The target is a protein containing a TetR-type helix-turn-helix domain, a fold typical of bacterial transcriptional regulators. The site considered here is a largely helical surface on which nonpolar side chains lie among lysines, an arginine and several asparagines.

Target sequence: MTGQVRTVDGRVAGRRGQATRQKLLDCLSEMLSSSPYRDVKVIDVARRAGTSPATFYQYFPDVEGAVLEIAESMAKEGASLTELVAGRSWTGKAAWQTAEDLVEGFLAFWRKNDAILRVVDLGAAEGDKRFYKIRMKILNSVNNSLADAIKDLQSRGRVGKDVNAAAVAGSLVAMLASVAGHQKGFQSWGVKQSELKPSLALLVHLGVTGKKPTK

Starting minibinder, 68 residues: RRRRFSASSEDVDRLLSRVDASDDDLISDEDLDEMIELMEANGFDPYDAFFFGFGVKAILEALAEALR

Predicted starting complex, target first:
Amino acid sequence: MTGQVRTVDGRVAGRRGQATRQKLLDCLSEMLSSSPYRDVKVIDVARRAGTSPATFYQYFPDVEGAVLEIAESMAKEGASLTELVAGRSWTGKAAWQTAEDLVEGFLAFWRKNDAILRVVDLGAAEGDKRFYKIRMKILNSVNNSLADAIKDLQSRGRVGKDVNAAAVAGSLVAMLASVAGHQKGFQSWGVKQSELKPSLALLVHLGVTGKKPTK
Amino acid sequence: RRRRFSASSEDVDRLLSRVDASDDDLISDEDLDEMIELMEANGFDPYDAFFFGFGVKAILEALAEALR
């Protein structure tokens, strides 16, 4: 993590304080894997981190504030999903690889961040602006890049000008995020991961290019 | 702090220009808050944009068109 660590009152934390703050966040992240964040108590987070509730309150106003910080850090990692689209080819054989890489990027990101993304998705669905701002930060750049890729294909005569690039990109991103968040459920339906990934890649390829993969 | 409901088309165009000119890393909290306020002031639900995964630029373009 970059930058200075500060207490709630604005003072700069020393190295010991920075390590303690990070340990509190790490312990909270572990607890989110087995408990809804609304059931997590400060005393339990502090105990797991080997410190006190008073120390917790030096860094965070409550559990929710600490959860939001975990989510913001994750969102910075998720902004890199755009690299799977930006500057990549959507023509010929390369288009299939681009589609597969994008799908795997979404699946892997959700697998890595399952617990915190579940919290973000629930908070966003409840209308909490803090949580849906985080979700928009994750998806904005990749959404823009995908829309730009479609517009580029339109400008080169490969996709019809009557296609609404923003609507297609938004629909594909919504599909990828939703399926990635529920990928374990597909196994319950008898769809293996080895079948899910190429199935999603087909839908992405068709959506972006309007064409079946060439190879 | 409450904002006056004003000639929103110019406000949307100004925000869109700022978003267009910026790096495609993270959009700032200030710009997101302004977009949300503009949507709500004009009767749009920001949650729908979130659910469908629309990018900030596409949302602002649609809002600007709706206000012309």

All structures and binding outcomes below are computed, and none has been tested by experiment. Residues cited with numbers up to 68 belong to the binder, and all higher numbers to the target.

At the outset, the binder's second helix lays Leu32 and Ile36 along the target between Lys129 and Lys137, while Asp29 and Asp33 form salt bridges with Lys137 and Lys133. The third helix meets Tyr132, Ala124 and Ala125, and the following loop and fourth helix make backbone hydrogen bonds to Asn143 and Asn140. Each round mutates the incumbent, the best design so far.

## Round 1: Positions 25, 33, 40 and 50

Asp25Ser + Asp33Asn + Glu40Tyr + Phe50His replaces three acids and an aromatic residue. Asp25 makes a backbone hydrogen bond to target Ser141, Asp33 pairs with Lys133, and Phe50 rests on Tyr132, which Glu40 grazes. Predicted target engagement is reduced, and the starting design stays. The variant cannot be placed reliably, so the loss of a salt bridge or of nonpolar packing is only a possible cause.

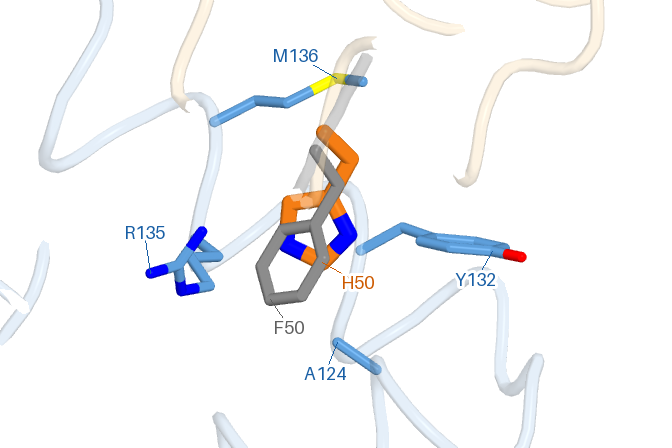
Phe50His near target Tyr132, Arg135 and Met136, with the old side chain gray, the new one orange and target residues blue. Each close-up shows one of several predicted models, with close polar atoms joined by dashes; the text goes by what most predictions agree on, which may be fewer bonds.

## Round 2: Two loops

In Asp24Asn + Leu26Tyr + Gly53Lys + Gly55Val, the main contacts involved are Leu26 against target Lys137 and the backbone hydrogen bond from Gly53 to Asn143. Asp24 skims Ser141, and Gly55 skims Asn140, Asn143 and Asn144. The modelled interaction loses strength against the incumbent, which is kept. No dependable binding geometry emerges to show which mutation is responsible.

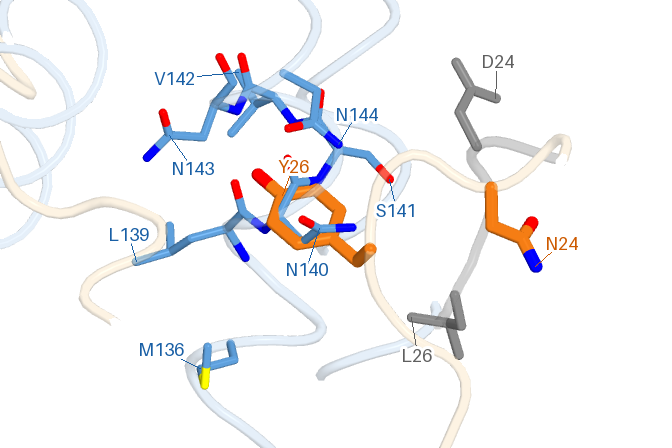
Leu26Tyr + Asp24Asn laid onto the earlier pose, near target Met136, Asn140 and Ser141.

## Round 3: Positions 35 and 54

Met35Gly + Phe54Asp alters a helical methionine in faint contact with target Met136 and a loop phenylalanine lying on Gly170. With these mutations, predicted affinity falls, and neither is retained. The pose is uncertain, but glycine may loosen the second helix, and aspartate may be costly to bury where the ring lay.

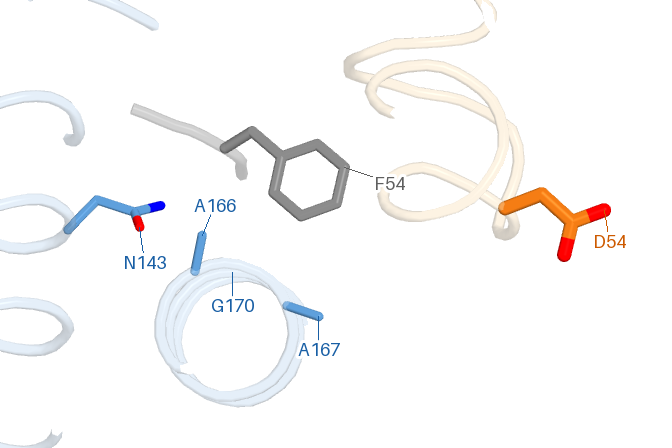
Phe54Asp laid onto the earlier pose, near target Ala166, Ala167 and Gly170.

## Round 4: Positions 32, 50, 52 and 54

Leu32Phe + Phe50Glu + Phe52Lys + Phe54Lys enlarges the leucine that sits against target Lys133, Met136 and Lys137. It also puts charges where Phe50 meets Tyr132, Phe54 covers Gly170, and Phe52 brushes Gly170 and Ala174. The variant's computed affinity sinks below that of the incumbent, which remains. No reliable complex is obtained, plausibly because three new charges disrupt a nonpolar face.

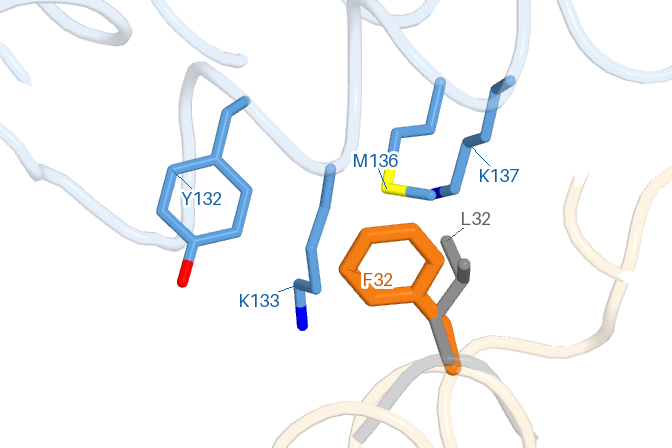
Leu32Phe superposed on the earlier pose, with target Tyr132, Lys133, Met136 and Lys137.

## Round 5: Positions 51 and 53

Phe51Leu + Gly53Ser changes a ring with no persistent target contact and the glycine bonded to target Asn143. The pair decreases predicted affinity and is discarded. The variant has no trustworthy pose, and the original contacts do not explain the loss.

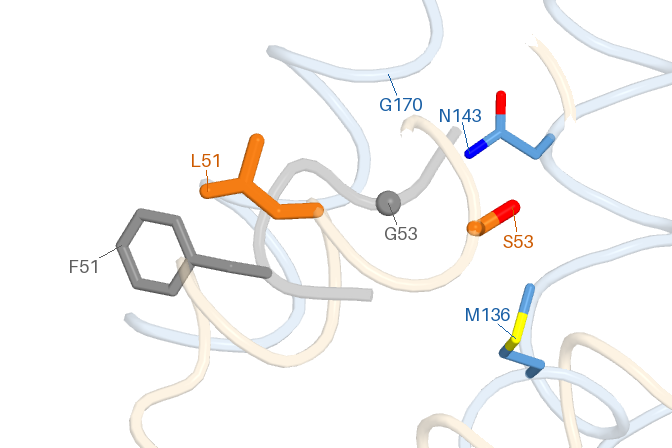
Phe51Leu + Gly53Ser superposed on the earlier pose, with target Met136, Asn143 and Gly170.

## Round 6: Positions 25 to 27 and 51

Asp25Phe + Leu26Tyr + Ile27Leu + Phe51Tyr mainly concerns the loop where Asp25 bonds to target Ser141, Leu26 leans on Lys137, and Ile27 grazes Lys137 and Asn140. Phe51 has no steady partner. Predicted binding is roughly preserved, and the incumbent stays.

Tyr26 lies against Met136, Lys137 and Asn140 and hydrogen-bonds to the Lys137 backbone, while Phe25 and Tyr51 make backbone hydrogen bonds to Asn140 and Arg135, respectively. However, Lys137 loses its salt bridge with binder Asp29 and its packing with Leu32, so gains and losses may cancel.

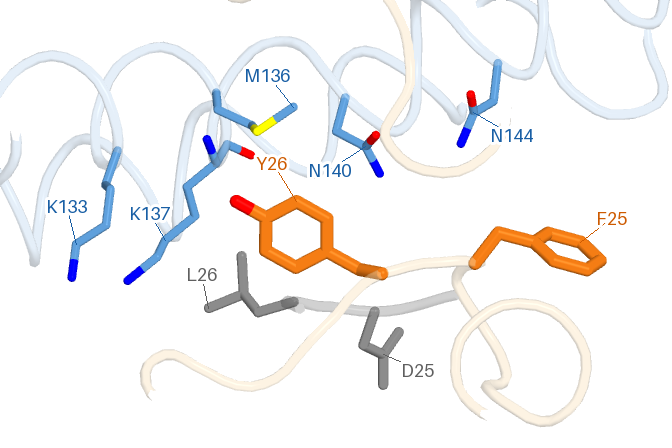
Leu26Tyr + Asp25Phe near target Met136, Lys137 and Asn140, with the old binder laid onto the new pose.

## Round 7: Position 46

Pro46Val replaces a third-helix proline that rests on target Tyr132. Modelled engagement improves, and the variant becomes the incumbent. Val46 keeps the same partner, but binder Phe50 now reaches Lys133, Phe51 settles against Ala124 and Arg135, and Lys57 is no longer close to the like charge of Lys151. Valine may therefore act indirectly, by letting the helix seat more favorably.

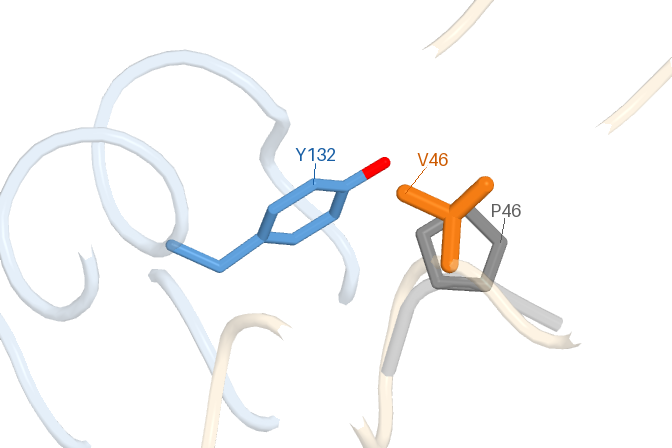
Pro46Val beside target Tyr132.

## Round 8: Positions 50, 54, 55 and 57

Phe50Met + Phe54Leu + Gly55Ser + Lys57Arg removes one ring from target Tyr132, Lys133 and Met136 and another from Gly170. Gly55 only skims the asparagines, as Lys57 does Asn144 and Asp148. The predicted interaction gains strength, and all four mutations are carried forward.

Ser55 lies against Asn143 and hydrogen-bonds to Asn144. Arg57 bonds to the Asn144 backbone and forms a salt bridge with Asp148, although it approaches Lys151. Met50 retains Tyr132 and Met136 and adds a backbone hydrogen bond to Arg135. These polar gains probably outweigh the lighter contact of Leu54 and the loosening of Phe51 from Ala124 and Arg135, but no single mutation can be credited.

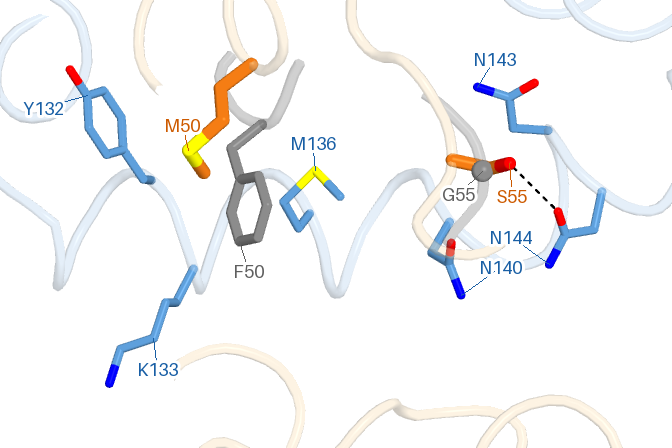
Phe50Met + Gly55Ser with target Tyr132, Met136, Asn143 and Asn144.

## Round 9: Position 47

Tyr47His shrinks a ring that lies on target Ala125 and Tyr132. With histidine introduced, computed affinity holds about steady, and tyrosine is kept. His47 only brushes Ala124, Glu126 and Gly127, but binder Phe51 gains packing against Ala125, which may compensate.

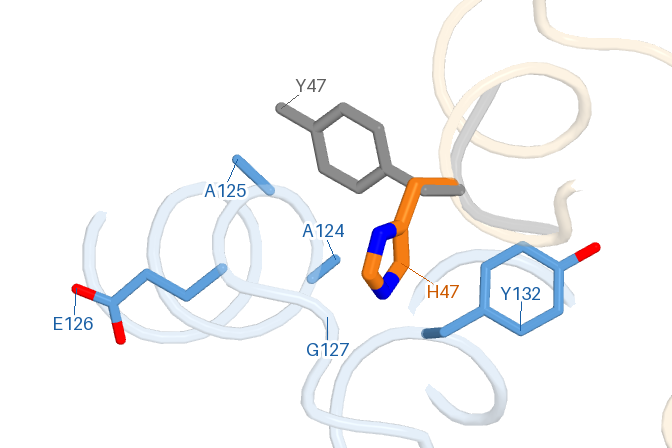
Tyr47His with target Ala124, Ala125, Glu126, Gly127 and Tyr132.

## Round 10: Positions 51 and 52

Phe51Met + Phe52Ser replaces two rings, the first grazing target Arg135 and the second Gly170 and Ala174. The variant's predicted affinity rises far above the incumbent's, and both mutations are adopted.

Met51 fits against Ala124 and Arg135, whereas Ser52 has no lasting contact. Binder Asp33 gains a salt bridge with Lys129, and Tyr47 reaches Gly127 and bonds to the Ala125 backbone, although Met50 loses its bond to Arg135. A flexible side chain with a smaller neighbor may let the whole face fit more closely.

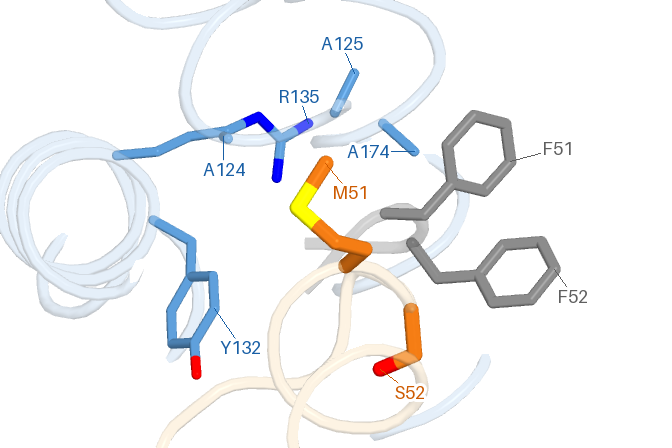
Phe51Met + Phe52Ser with target Ala124, Arg135 and Ala174.

## Round 11: Positions 54 and 57

Leu54Ile + Arg57Lys exchanges a leucine that lightly touches target Met136, Asn143, Ala166 and Ala167, and the arginine bonded to Asn144 and Asp148. Predicted binding is greatly diminished, and the incumbent stands.

Ile54 makes the same faint contacts, but Lys57 loses both partners while staying near the positive Lys151. The Asp33 bridge to Lys129 and the Tyr47 bond to Ala125 also disappear. Arginine's reach and hydrogen bonding seem to matter beyond its charge, although isoleucine may share the blame.

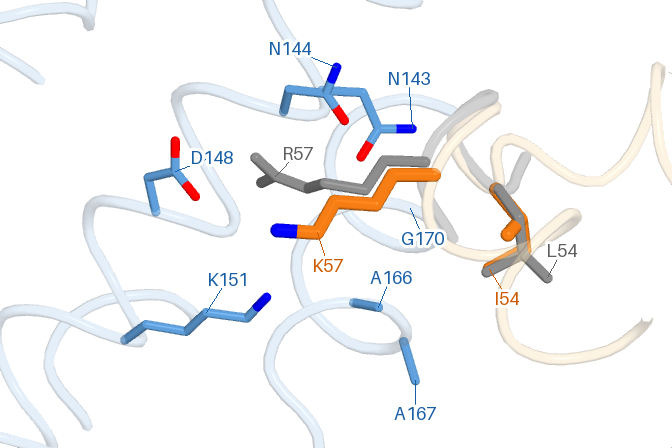
Arg57Lys + Leu54Ile with target Asn143, Asn144, Asp148 and Lys151.

## Round 12: Positions 36, 47, 53 and 59

Ile36Tyr + Tyr47Val + Gly53Gln + Ile59Met spans much of the interface. Ile36 meets target Lys129 and Lys133, Tyr47 engages Ala125, Gly127 and Tyr132, Gly53 bonds to Asn143, and Ile59 grazes Met136. Modelled engagement is sharply reduced, and the set is rejected.

Tyr36 adds contact with Tyr132, Gln53 adds Ala174 and a hydrogen bond to Arg135, and Met59 changes little. Val47, however, gives up the tyrosine's packing and hydrogen bond, and binder Met50 and Met51 lose Lys133 and Ala124, respectively. A loosened third helix is a plausible cause.

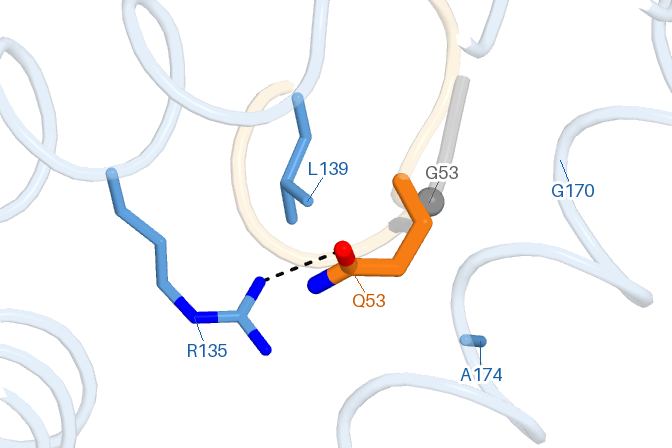
Gly53Gln with target Arg135, Leu139, Gly170 and Ala174.

## Round 13: Positions 50 and 54

Met50Asp + Leu54Asn puts polar groups in place of the methionine lying on target Tyr132, Lys133 and Met136 and the lightly engaged loop leucine. The predicted interaction loses much of its strength, so the incumbent is unchanged.

Asp50 keeps Met136 and forms a salt bridge with Arg135 but leaves Tyr132 and Lys133, while Asn54 merely skims Asn143. Binder Tyr47 also loses its bond to Ala125. The new ion pair probably fails to repay the cost of moving a carboxylate out of water.

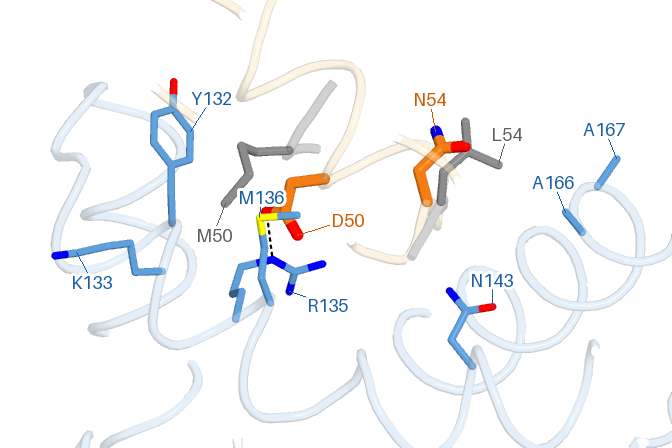
Met50Asp + Leu54Asn with target Tyr132, Arg135, Met136 and Asn143.

## Round 14: Position 50

Met50Arg changes only the methionine against target Tyr132, Lys133 and Met136. The mutation greatly decreases predicted affinity and is not kept. No reliable pose remains, but the loss can be assigned to this position. Together with the aspartate variant, it suggests a patch that prefers nonpolar packing to either charge.

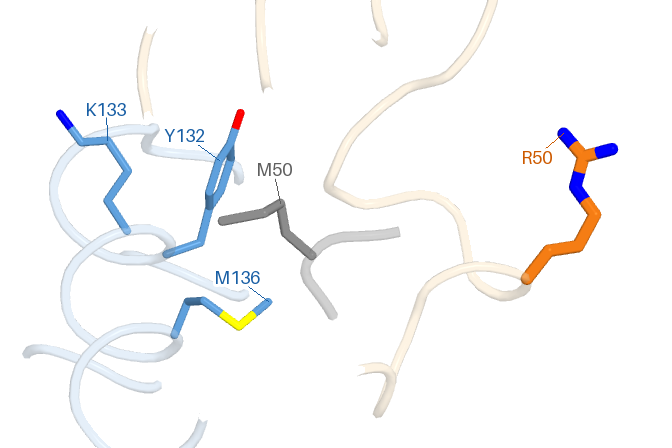
Met50Arg laid onto the earlier pose, with target Tyr132, Lys133 and Met136.

## Round 15: Position 53

Gly53Arg adds a long side chain to the residue whose backbone bonds to target Asn143. The variant's expected affinity stays about level with the incumbent's, and glycine remains. Arg53 preserves the bond and lies against Arg135 and Ala174. Repulsion from Arg135 and the loss of binder Leu32's contact with Met136 may offset the added packing.

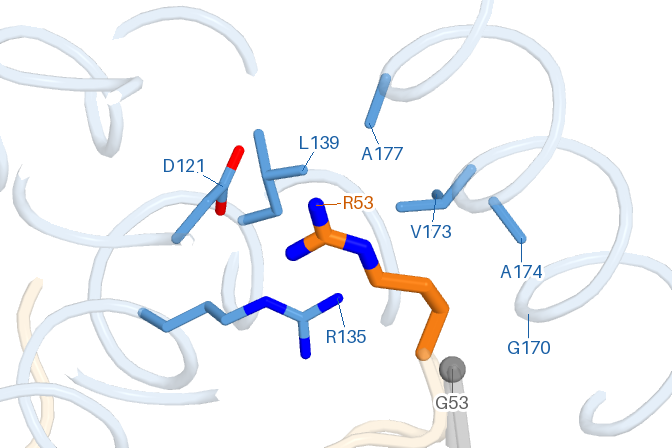
Gly53Arg with target Arg135, Leu139, Gly170 and Ala174.

## Round 16: Positions 42 and 51

Asn42Val + Met51Phe changes an asparagine with no steady target contact and restores the ring where methionine meets target Ala124 and Arg135. Computed binding is strongly diminished, and the incumbent is retained.

Phe51 touches Ala124 and Ala125 but leaves Arg135. Binder Asp25 and Leu26 lose Ala79 and Lys76, and Glu40 replaces Asp33 as the partner of Lys129. This supports a better fit for methionine, although Val42, which makes no steady contact, could affect the binder's fold.

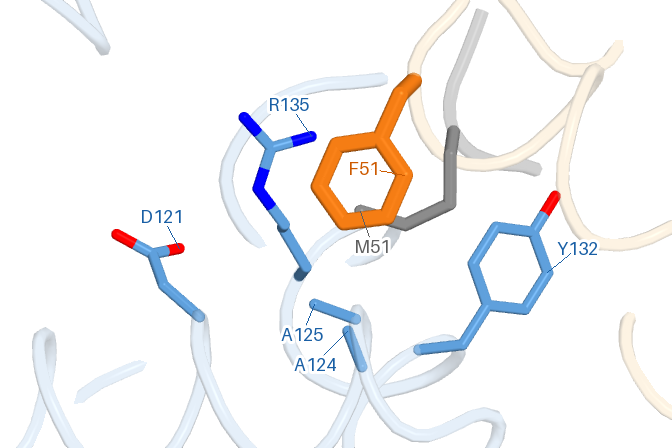
Met51Phe with target Ala124, Ala125 and Arg135.

## The resulting design

The best design is that of round 10, carrying Pro46Val + Phe50Met + Phe51Met + Phe52Ser + Phe54Leu + Gly55Ser + Lys57Arg. It is predicted to bind far better than the start, with a confidently modelled interface.

Final sequence: RRRRFSASSEDVDRLLSRVDASDDDLISDEDLDEMIELMEANGFDVYDAMMSGLSVRAILEALAEALR

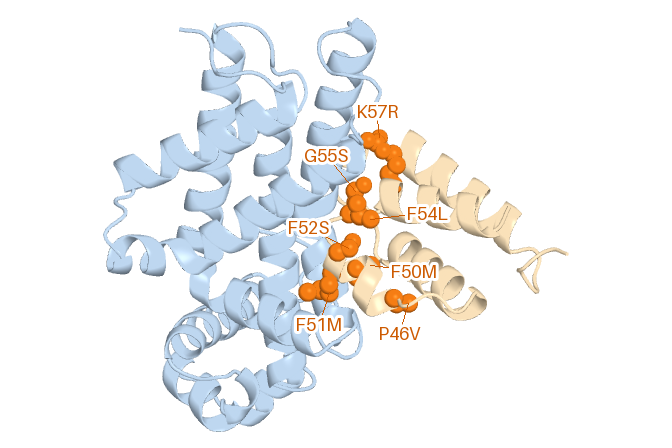
The final complex, with the target pale blue, the binder pale orange and side chains that differ from the start as orange spheres.

The predictions favor a binder with a nonpolar center: Leu32, Ile36, Val46 and Met50 along the target helix bearing Tyr132 and Met136, and a flexible Met51 against Ala124 and Arg135. Around this center, they favor acids at binder positions 29 and 33 facing the target's lysines, and a ring, tyrosine or histidine, at 47. The target's asparagines are served by backbone hydrogen bonds from positions 53 and 56 and a small polar side chain at 55, while arginine at 57 reaches Asp148. Position 53 accepts arginine as well as glycine, and 52 needs no ring.

The clearest thing to avoid is charge at position 50. Lysine at 57, valine at 47, phenylalanine at 51 and polar residues at 54 also appear disfavored in the predictions, though each was tested only alongside other mutations.